Side-chain swaps in a nanobody against an Acetobacteraceae protein

The starting design was a nanobody that sat with its CDR2 and CDR3 loops against a helix, a strand and the N-terminal loop of its target, an Acetobacteraceae protein of unassigned function (possibly just one domain of it).

Target sequence: MTTFKAFVPFGPDAQVQTIDQMTVENDPKRVSVYGRLDITHDQAGLDKARALSALLDAIVARLEAATALPEHTSSSPNTHPMNNPFA

Starting nanobody: QVQLVESGGGLVQAGGSLRLSCAASGSISRFDVMGWYRQAPGKQRELVAAILFLTLKNYADSVKGRFTISRGNAKNTVYLQMNSLSVEDTAVYYCAAAYGHDAFFEDPEEEWDYWGQGTQVTVSS

In silico complex, binder last:
């Protein structure tokens, strides 16, 4: 049976998420962000801005880990959710 | 002391619907991530749905299109609307919550800070 697949930037599974009219497509080689997101000056806008900020933080974390670590190792890339301080 | 309390479980016929609710007591700081797990008899507990803030939602493949996760605007409350239920959806459903966004973006093994005690959902054929 198919299990839950976390939304991991550049992860092994193709995934699609939406916020309003903005689409986020994710696969091992790229994250594509396109469409329209209106961030209104109210609580709803704040929540959308926070969601976008968290998404970008996760993307940056994965990109920084790739440049700070060998491209491939004998261990799983998900053994540390943060960068590997032993590299 | 934060306690998550689930409600809305019960017996329902196959093809029917149920809406689960979970509310936090005590703390009023809004969790960043909330989600629903389920555990069927003799099976491992599995994550069914998760929501980051009010906007980003993710689902197990087995429930996509049938289940919808949502949150209340101002309170630490999460809902699970379950439609088109089948016998295979019979399980104890657990609410979970976390601060930070790691439970949404990473392998969701041990990232959750708080858990509810569970509510039984039974789907009869």
């Amino acid at each position: 049976m198919t299990t839950f697949k976390a939304f991991v930037p550049f992860g092994p599974d193709a995934q699609v998420q939406t916020i309003d009219q903005m689409t986020v497509e994710n696969d091992p080689k790229r994250v594509s962000v396109y469409g329209r997101l209106d961030i209104t000056h109210d609580q709803a806008g704040l929540d959308k801005a926070r969601a976008l900020s968290a998404l970008l933080d996760a993307i940056v974390a994965r990109l920084e880990a790739a440049t700070a670590l060998p491209e491939h190792t004998s261990s799983s890339p998900n053994t540390h959710p943060m960068n590997n301080p032993f590299a | 002391q934060v306690q998550l309390v689930e409600s809305g479980g019960g017996l329902v016929q196959a093809g029917g619907s149920l809406r689960l609710s979970c509310a936090a007591s005590g703390s009023i700081s809004r969790f960043d991530v909330m989600g629903w797990y389920r555990q069927a008899p003799g099976k491992q507990r599995e994550l069914v749905a998760a929501i980051l803030f009010l906007t980003l939602k993710n689902y197990a493949d087995s429930v996509k299109g049938r289940f919808t996760i949502s949150r209340g605007n101002a309170k630490n409350t999460v809902y699970l609307q379950m439609n088109s239920l089948s016998v295979e959806d019979t399980a104890v459903y657990y609410c979970a919550a976390a601060y930070g966004h790691d439970a949404f973006f990473e392998d969701p093994e041990e990232e959750w800070d708080y858990w509810g005690q569970g509510t039984q959902v039974t789907v009869s054929s």

Residues are numbered sequentially along each chain, without an antibody scheme. The binder's Phe53, Leu54, Thr55, Leu56 and His101 lined the target helix, and its Phe105 lay between that helix and the N-terminal loop. The binder's Leu47, Asn58 and Ala60 gathered around target Phe4, while salt bridges joined binder Arg30 to target Asp47 and binder Asp61 to target Lys5.

All structures and binding changes described here were computed, and none was checked by experiment. Each variant was built on the best design up to that point, called the baseline, and compared with it.

The first swap, F104L, replaced a CDR3 phenylalanine that only grazed target Ala6 and Phe7. The modelled interaction got weaker. The variant could not be placed reliably on the target, and the ring's light contacts did not explain the loss.

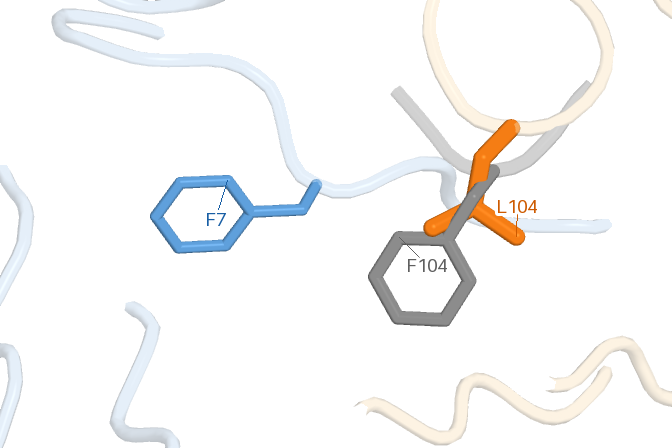
F104L near target Phe7, with the old side chain in gray, the new one in orange and the target in blue. The close-ups each come from a single predicted structure, whose polar contacts are dashed; the description keeps to bonds found in a majority of the models.

The next variant paired T55V with E106S. Binder Thr55 had rested against target Lys48, and binder Glu106 had brushed target Ala6 and Val8. Together the swaps strengthened the modelled interaction, and both entered the baseline. Val55 met the target's Ile19, Asp47, Lys48 and Ala51, while Ser106 stayed at the edge of target Ala6. Trading a hydroxyl for a methyl plausibly suited the nonpolar surface between strand and helix, although neither swap can be credited alone.

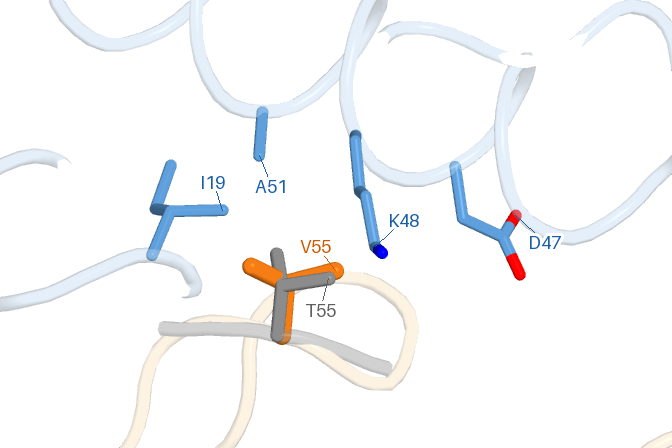
T55V among target Ile19, Asp47, Lys48 and Ala51.

F105Y added a hydroxyl to the binder ring that nestled among target Phe7, Ala54, Leu55 and Ala58. The result was a weaker modelled interaction, with no dependable pose. Those neighbours are all nonpolar, so the hydroxyl may have lacked a hydrogen-bond partner.

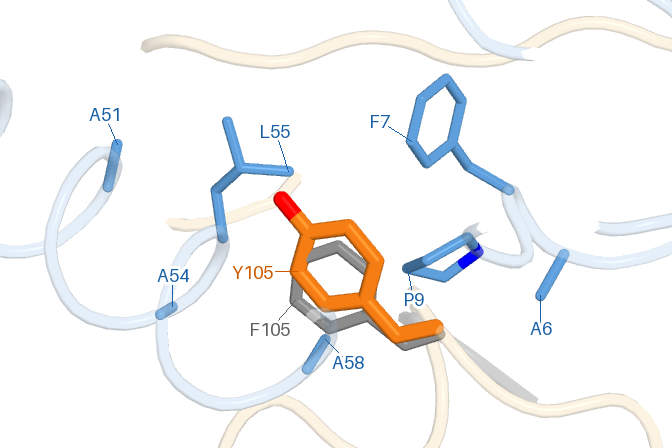
F105Y with target residues including Phe7, Ala54, Leu55 and Ala58.

In S106W, tryptophan took the place of the serine that skimmed target Ala6. The modelled interaction became far weaker. No trustworthy pose emerged, but a large, rigid ring may have been harder for this part of CDR3 to accommodate than serine or flexible glutamate.

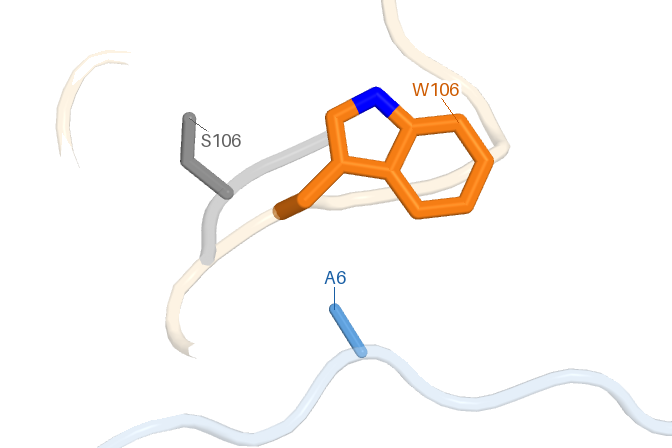
S106W beside target Ala6.

V55A shortened the valine that lay against target Ile19, Asp47, Lys48 and Ala51. This weakened the modelled interaction. Alanine made only glancing contact with target Thr18, Ile19 and Ala51, and binder Leu56 came away from target Gln17. Alanine was probably too small to fill the space, and a new hydrogen bond from binder Ser62 to target Thr3 did not appear to compensate.

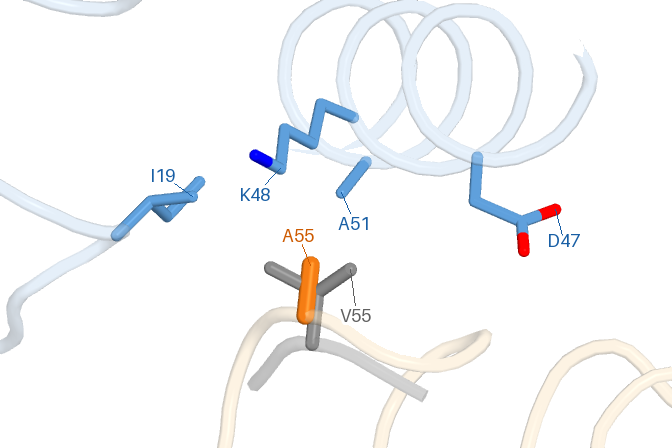
V55A among target Ile19, Asp47, Lys48 and Ala51.

N58D changed an asparagine that leaned on target Phe4 and hydrogen-bonded to the backbone of target Lys5. The modelled interaction came out weaker. Asp58 kept the contact with the ring but lost the hydrogen bond. The two side chains have nearly the same shape, so the likely cause was the loss of the amide NH2, which can donate a hydrogen bond where a carboxylate cannot.

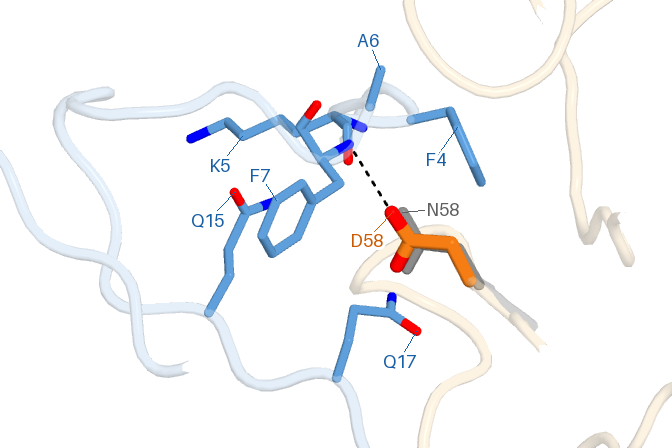
N58D with target residues including Phe4, Lys5 and Gln17.

V55F put an aromatic ring where valine bridged the target's Ile19 and its helix residues Asp47, Lys48 and Ala51. Relative to the baseline, the modelled interaction weakened. Phe55 still reached the first three but no longer sat against Ala51. Taken with the alanine result, this suggested a shallow site that a compact, branched side chain fits best.

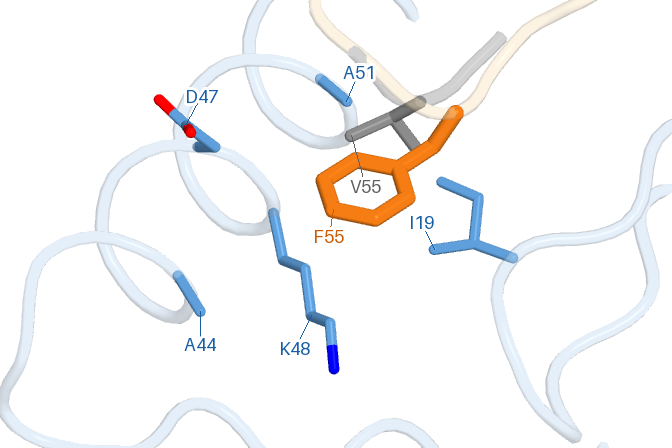
V55F near target Ile19, Ala44, Asp47, Lys48 and Ala51.

A50L lengthened a CDR2 alanine that scarcely reached target Phe4. The modelled interaction got stronger, and the swap was carried forward alongside T55V and E106S. Leu50 now pressed against that ring. It probably filled spare room and buried more of a hydrophobic group already flanked by binder Leu47 and Asn58.

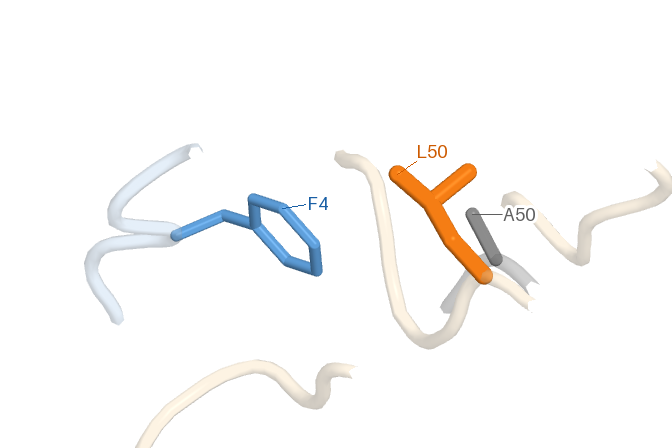
A50L beside target Phe4.

H101M exchanged the histidine resting on target Ala54 for methionine. The modelled interaction was essentially unchanged, so the baseline kept histidine. Methionine rested on the same residue, suggesting that this contact did not depend on histidine's ring or polarity.

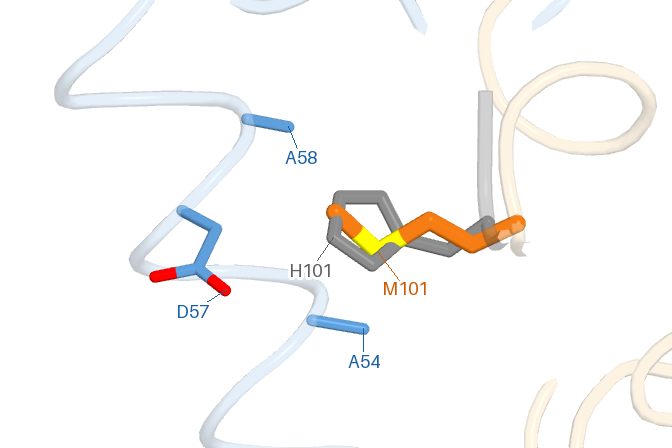
H101M near target Ala54, Asp57 and Ala58.

S106P replaced the CDR3 serine, which in this baseline lightly touched target Ala6 and Val8. A much weaker modelled interaction followed. Pro106 grazed target Phe4 and Ala6, and binder Pro108 settled against Phe4. However, binder Asp61 lost its salt bridge to target Lys5, and binder Phe104 lost contact with target Gln17. Proline restricts the backbone and removes its NH, so it may have reshaped the loop, with effects well beyond its own position.

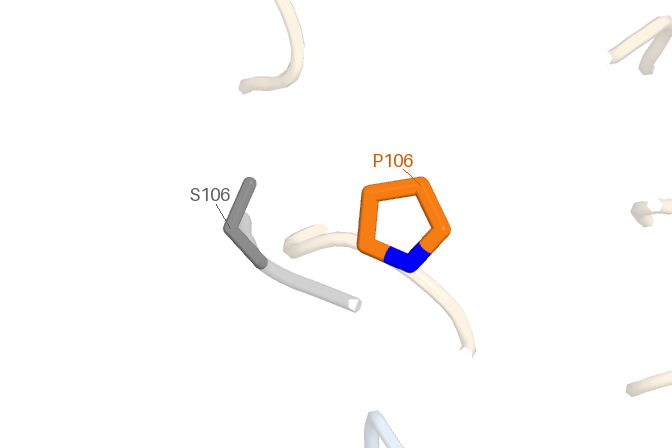
S106P, with the earlier binder laid onto the new pose and no target residue close enough to draw.

F105Y was then tried on the baseline containing Leu50, where the phenylalanine still sat among target Phe7, Ala54, Leu55 and Ala58. Once more the modelled interaction got weaker. Tyrosine kept those neighbours, and binder Leu54 gained contact with target Asp47, but binder Lys57 lost its backbone hydrogen bond to target Gln17 and binder Asp61 its salt bridge to target Lys5. Fitting a hydroxyl into this nonpolar site may have strained the interface elsewhere.

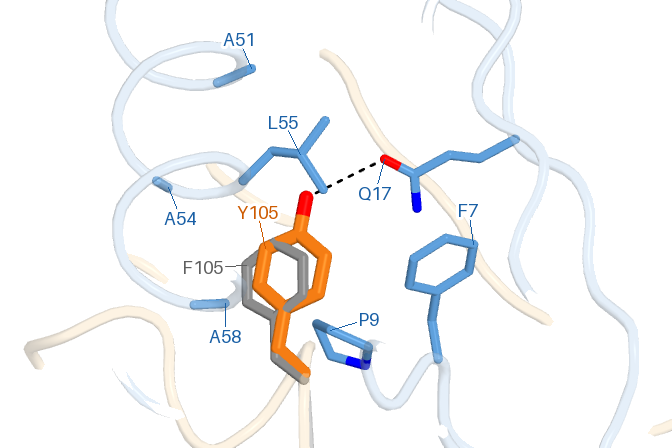
F105Y with target residues including Phe7, Gln17, Ala54, Leu55 and Ala58.

F53V removed a ring that lay across target Arg50 and Ala51. The modelled interaction held about level, and the swap was not adopted. Val53 retained only the contact with target Arg50, which implied that the ring's extra reach contributed little.

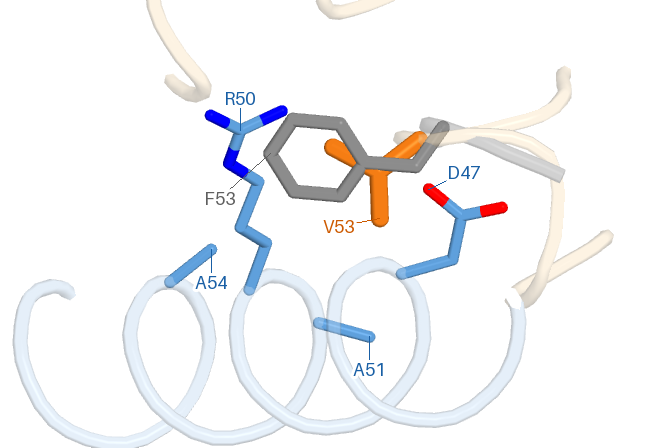
F53V near target Asp47, Arg50, Ala51 and Ala54.

Another variant combined L54I and F105S. Binder Leu54 was only in light contact with target Asp47, whereas binder Phe105 occupied the patch formed by target Phe7, Ala54, Leu55 and Ala58. The modelled interaction weakened sharply, and the complex had no reliable pose. Leaving a small polar serine at that patch was a plausible cause, though the isoleucine's share could not be separated out.

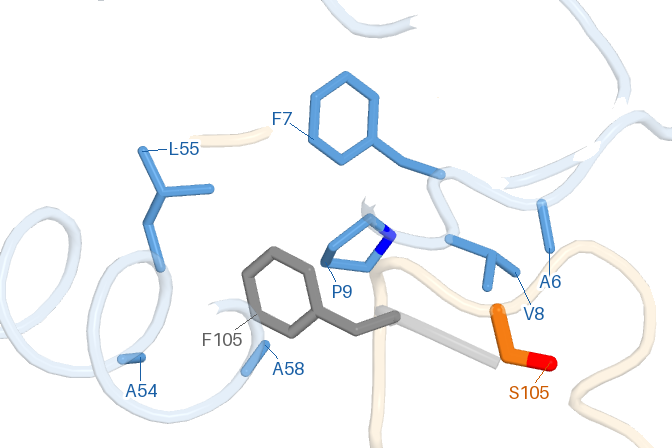
F105S, with the variant laid onto the earlier design's pose, near target residues including Phe7, Ala54, Leu55 and Ala58.

L52E introduced glutamate at a CDR2 leucine that just reached target Ala54. The modelled interaction was far weaker, and no convincing placement was found. So slight a contact did not account for this. The leucine may have supported the neighbouring binder loops, or a charge may have been costly so close to the target's nonpolar surface.

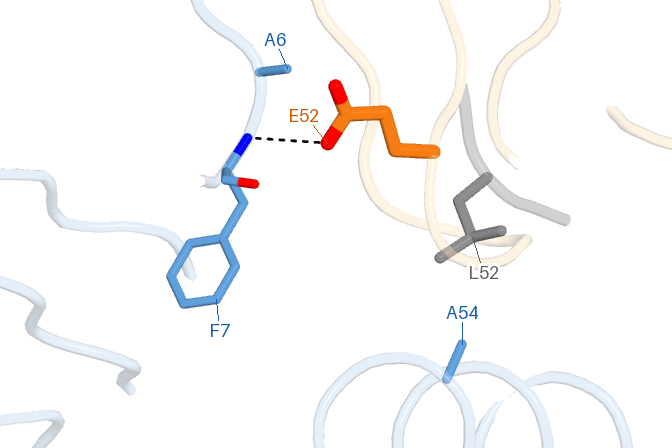
L52E near target Ala6, Phe7 and Ala54.

With D107L, leucine replaced an aspartate at the fringe of target Ala6. This made the modelled interaction weaker. Leu107 found no lasting contact, and the binder shifted. Its Arg30, Ala103 and Phe104 gained contacts with target Gln43, Ala58 and the Phe7 backbone, respectively, while its His101, Phe104 and Phe105 parted from target Ala54, Gln17 and Ala58. The aspartate may have helped hold CDR3 in shape.

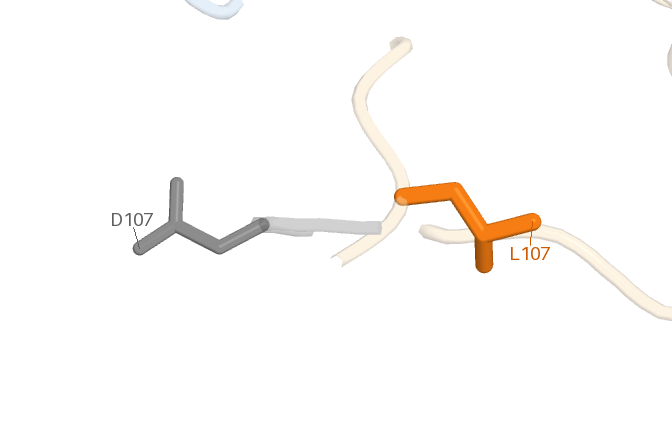
D107L, with the earlier binder laid onto the new pose and no target residue within drawing range.

L54N put a polar amide in place of the leucine that brushed target Asp47. The modelled interaction grew stronger, and this variant became the baseline. Asn54 also touched that aspartate only lightly, while binder Leu52 took over from binder Leu56 against target Ala51. The contacts offered no clear explanation, though asparagine may have been better suited to a charged edge or to the turn of the loop.

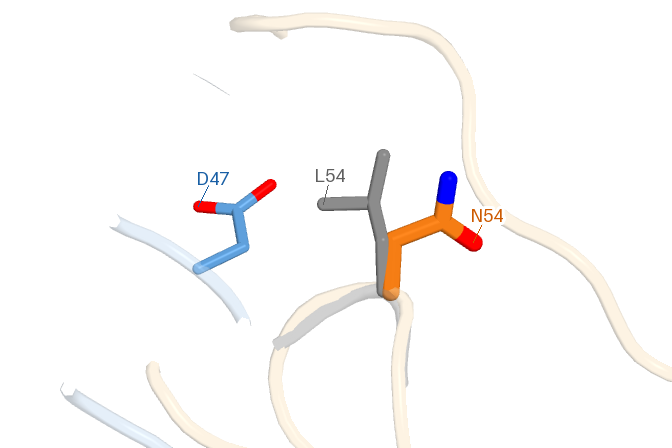
L54N beside target Asp47.

F105V and D107I were made together, replacing the ring among target Phe7, Ala54, Leu55 and Ala58 and the aspartate that skimmed target Ala6. The modelled interaction got much weaker. Val105 merely grazed target Ala6, Ile107 had no steady partner, and the pose moved. New contacts appeared, including a salt bridge from binder Asp32 to target Arg50 and a hydrogen bond from binder Asn54 to target Asp47, but binder Leu52 and Val55 left target Ala51 and Ile19. Both positions had been sensitive to single swaps, so either change could have contributed.

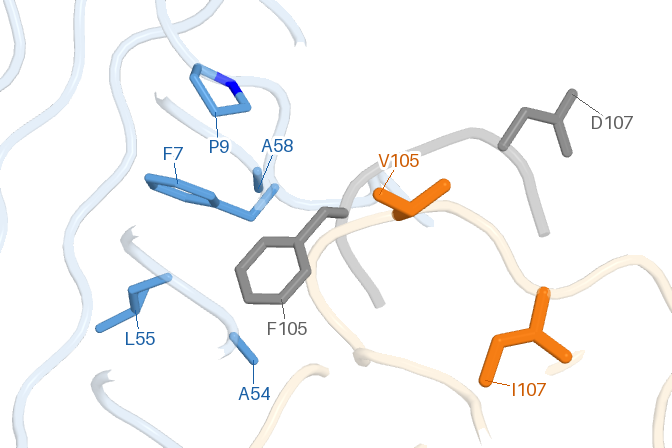
F105V and D107I with target Phe7, Pro9, Ala54, Leu55 and Ala58.

The best design of the series carried A50L, L54N, T55V and E106S. Its interface was predicted with confidence, and its modelled interaction was far stronger than that of the start.

Final nanobody: QVQLVESGGGLVQAGGSLRLSCAASGSISRFDVMGWYRQAPGKQRELVALILFNVLKNYADSVKGRFTISRGNAKNTVYLQMNSLSVEDTAVYYCAAAYGHDAFFSDPEEEWDYWGQGTQVTVSS

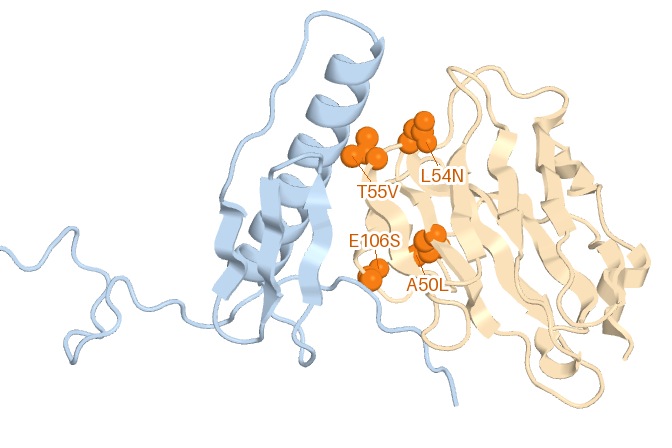
The whole final complex, with the target in pale blue, the binder in pale orange and the side chains that differ from the start as orange spheres.

Against this target, the predictions favor well-fitted hydrophobic side chains at three binder positions: phenylalanine at 105 for target Phe7, Ala54, Leu55 and Ala58, valine at 55 between target Ile19 and the helix, and leucine at 50 against target Phe4. They also favor asparagine at binder position 58, for its hydrogen bond to the target Lys5 backbone, and at 54, beside target Asp47. The best model retained the salt bridges from binder Arg30 and Asp61 and the backbone hydrogen bond from binder Lys57. Binder positions 53 and 101 were more forgiving, accepting valine and methionine respectively.

The predictions argue against adding a hydroxyl to the binder's Phe105, going much smaller or larger than valine at 55, and placing an acidic side chain at 52 or 58. They also favor keeping binder Phe104 and Asp107 and avoiding tryptophan or proline at 106, since even positions with little target contact could be costly to change.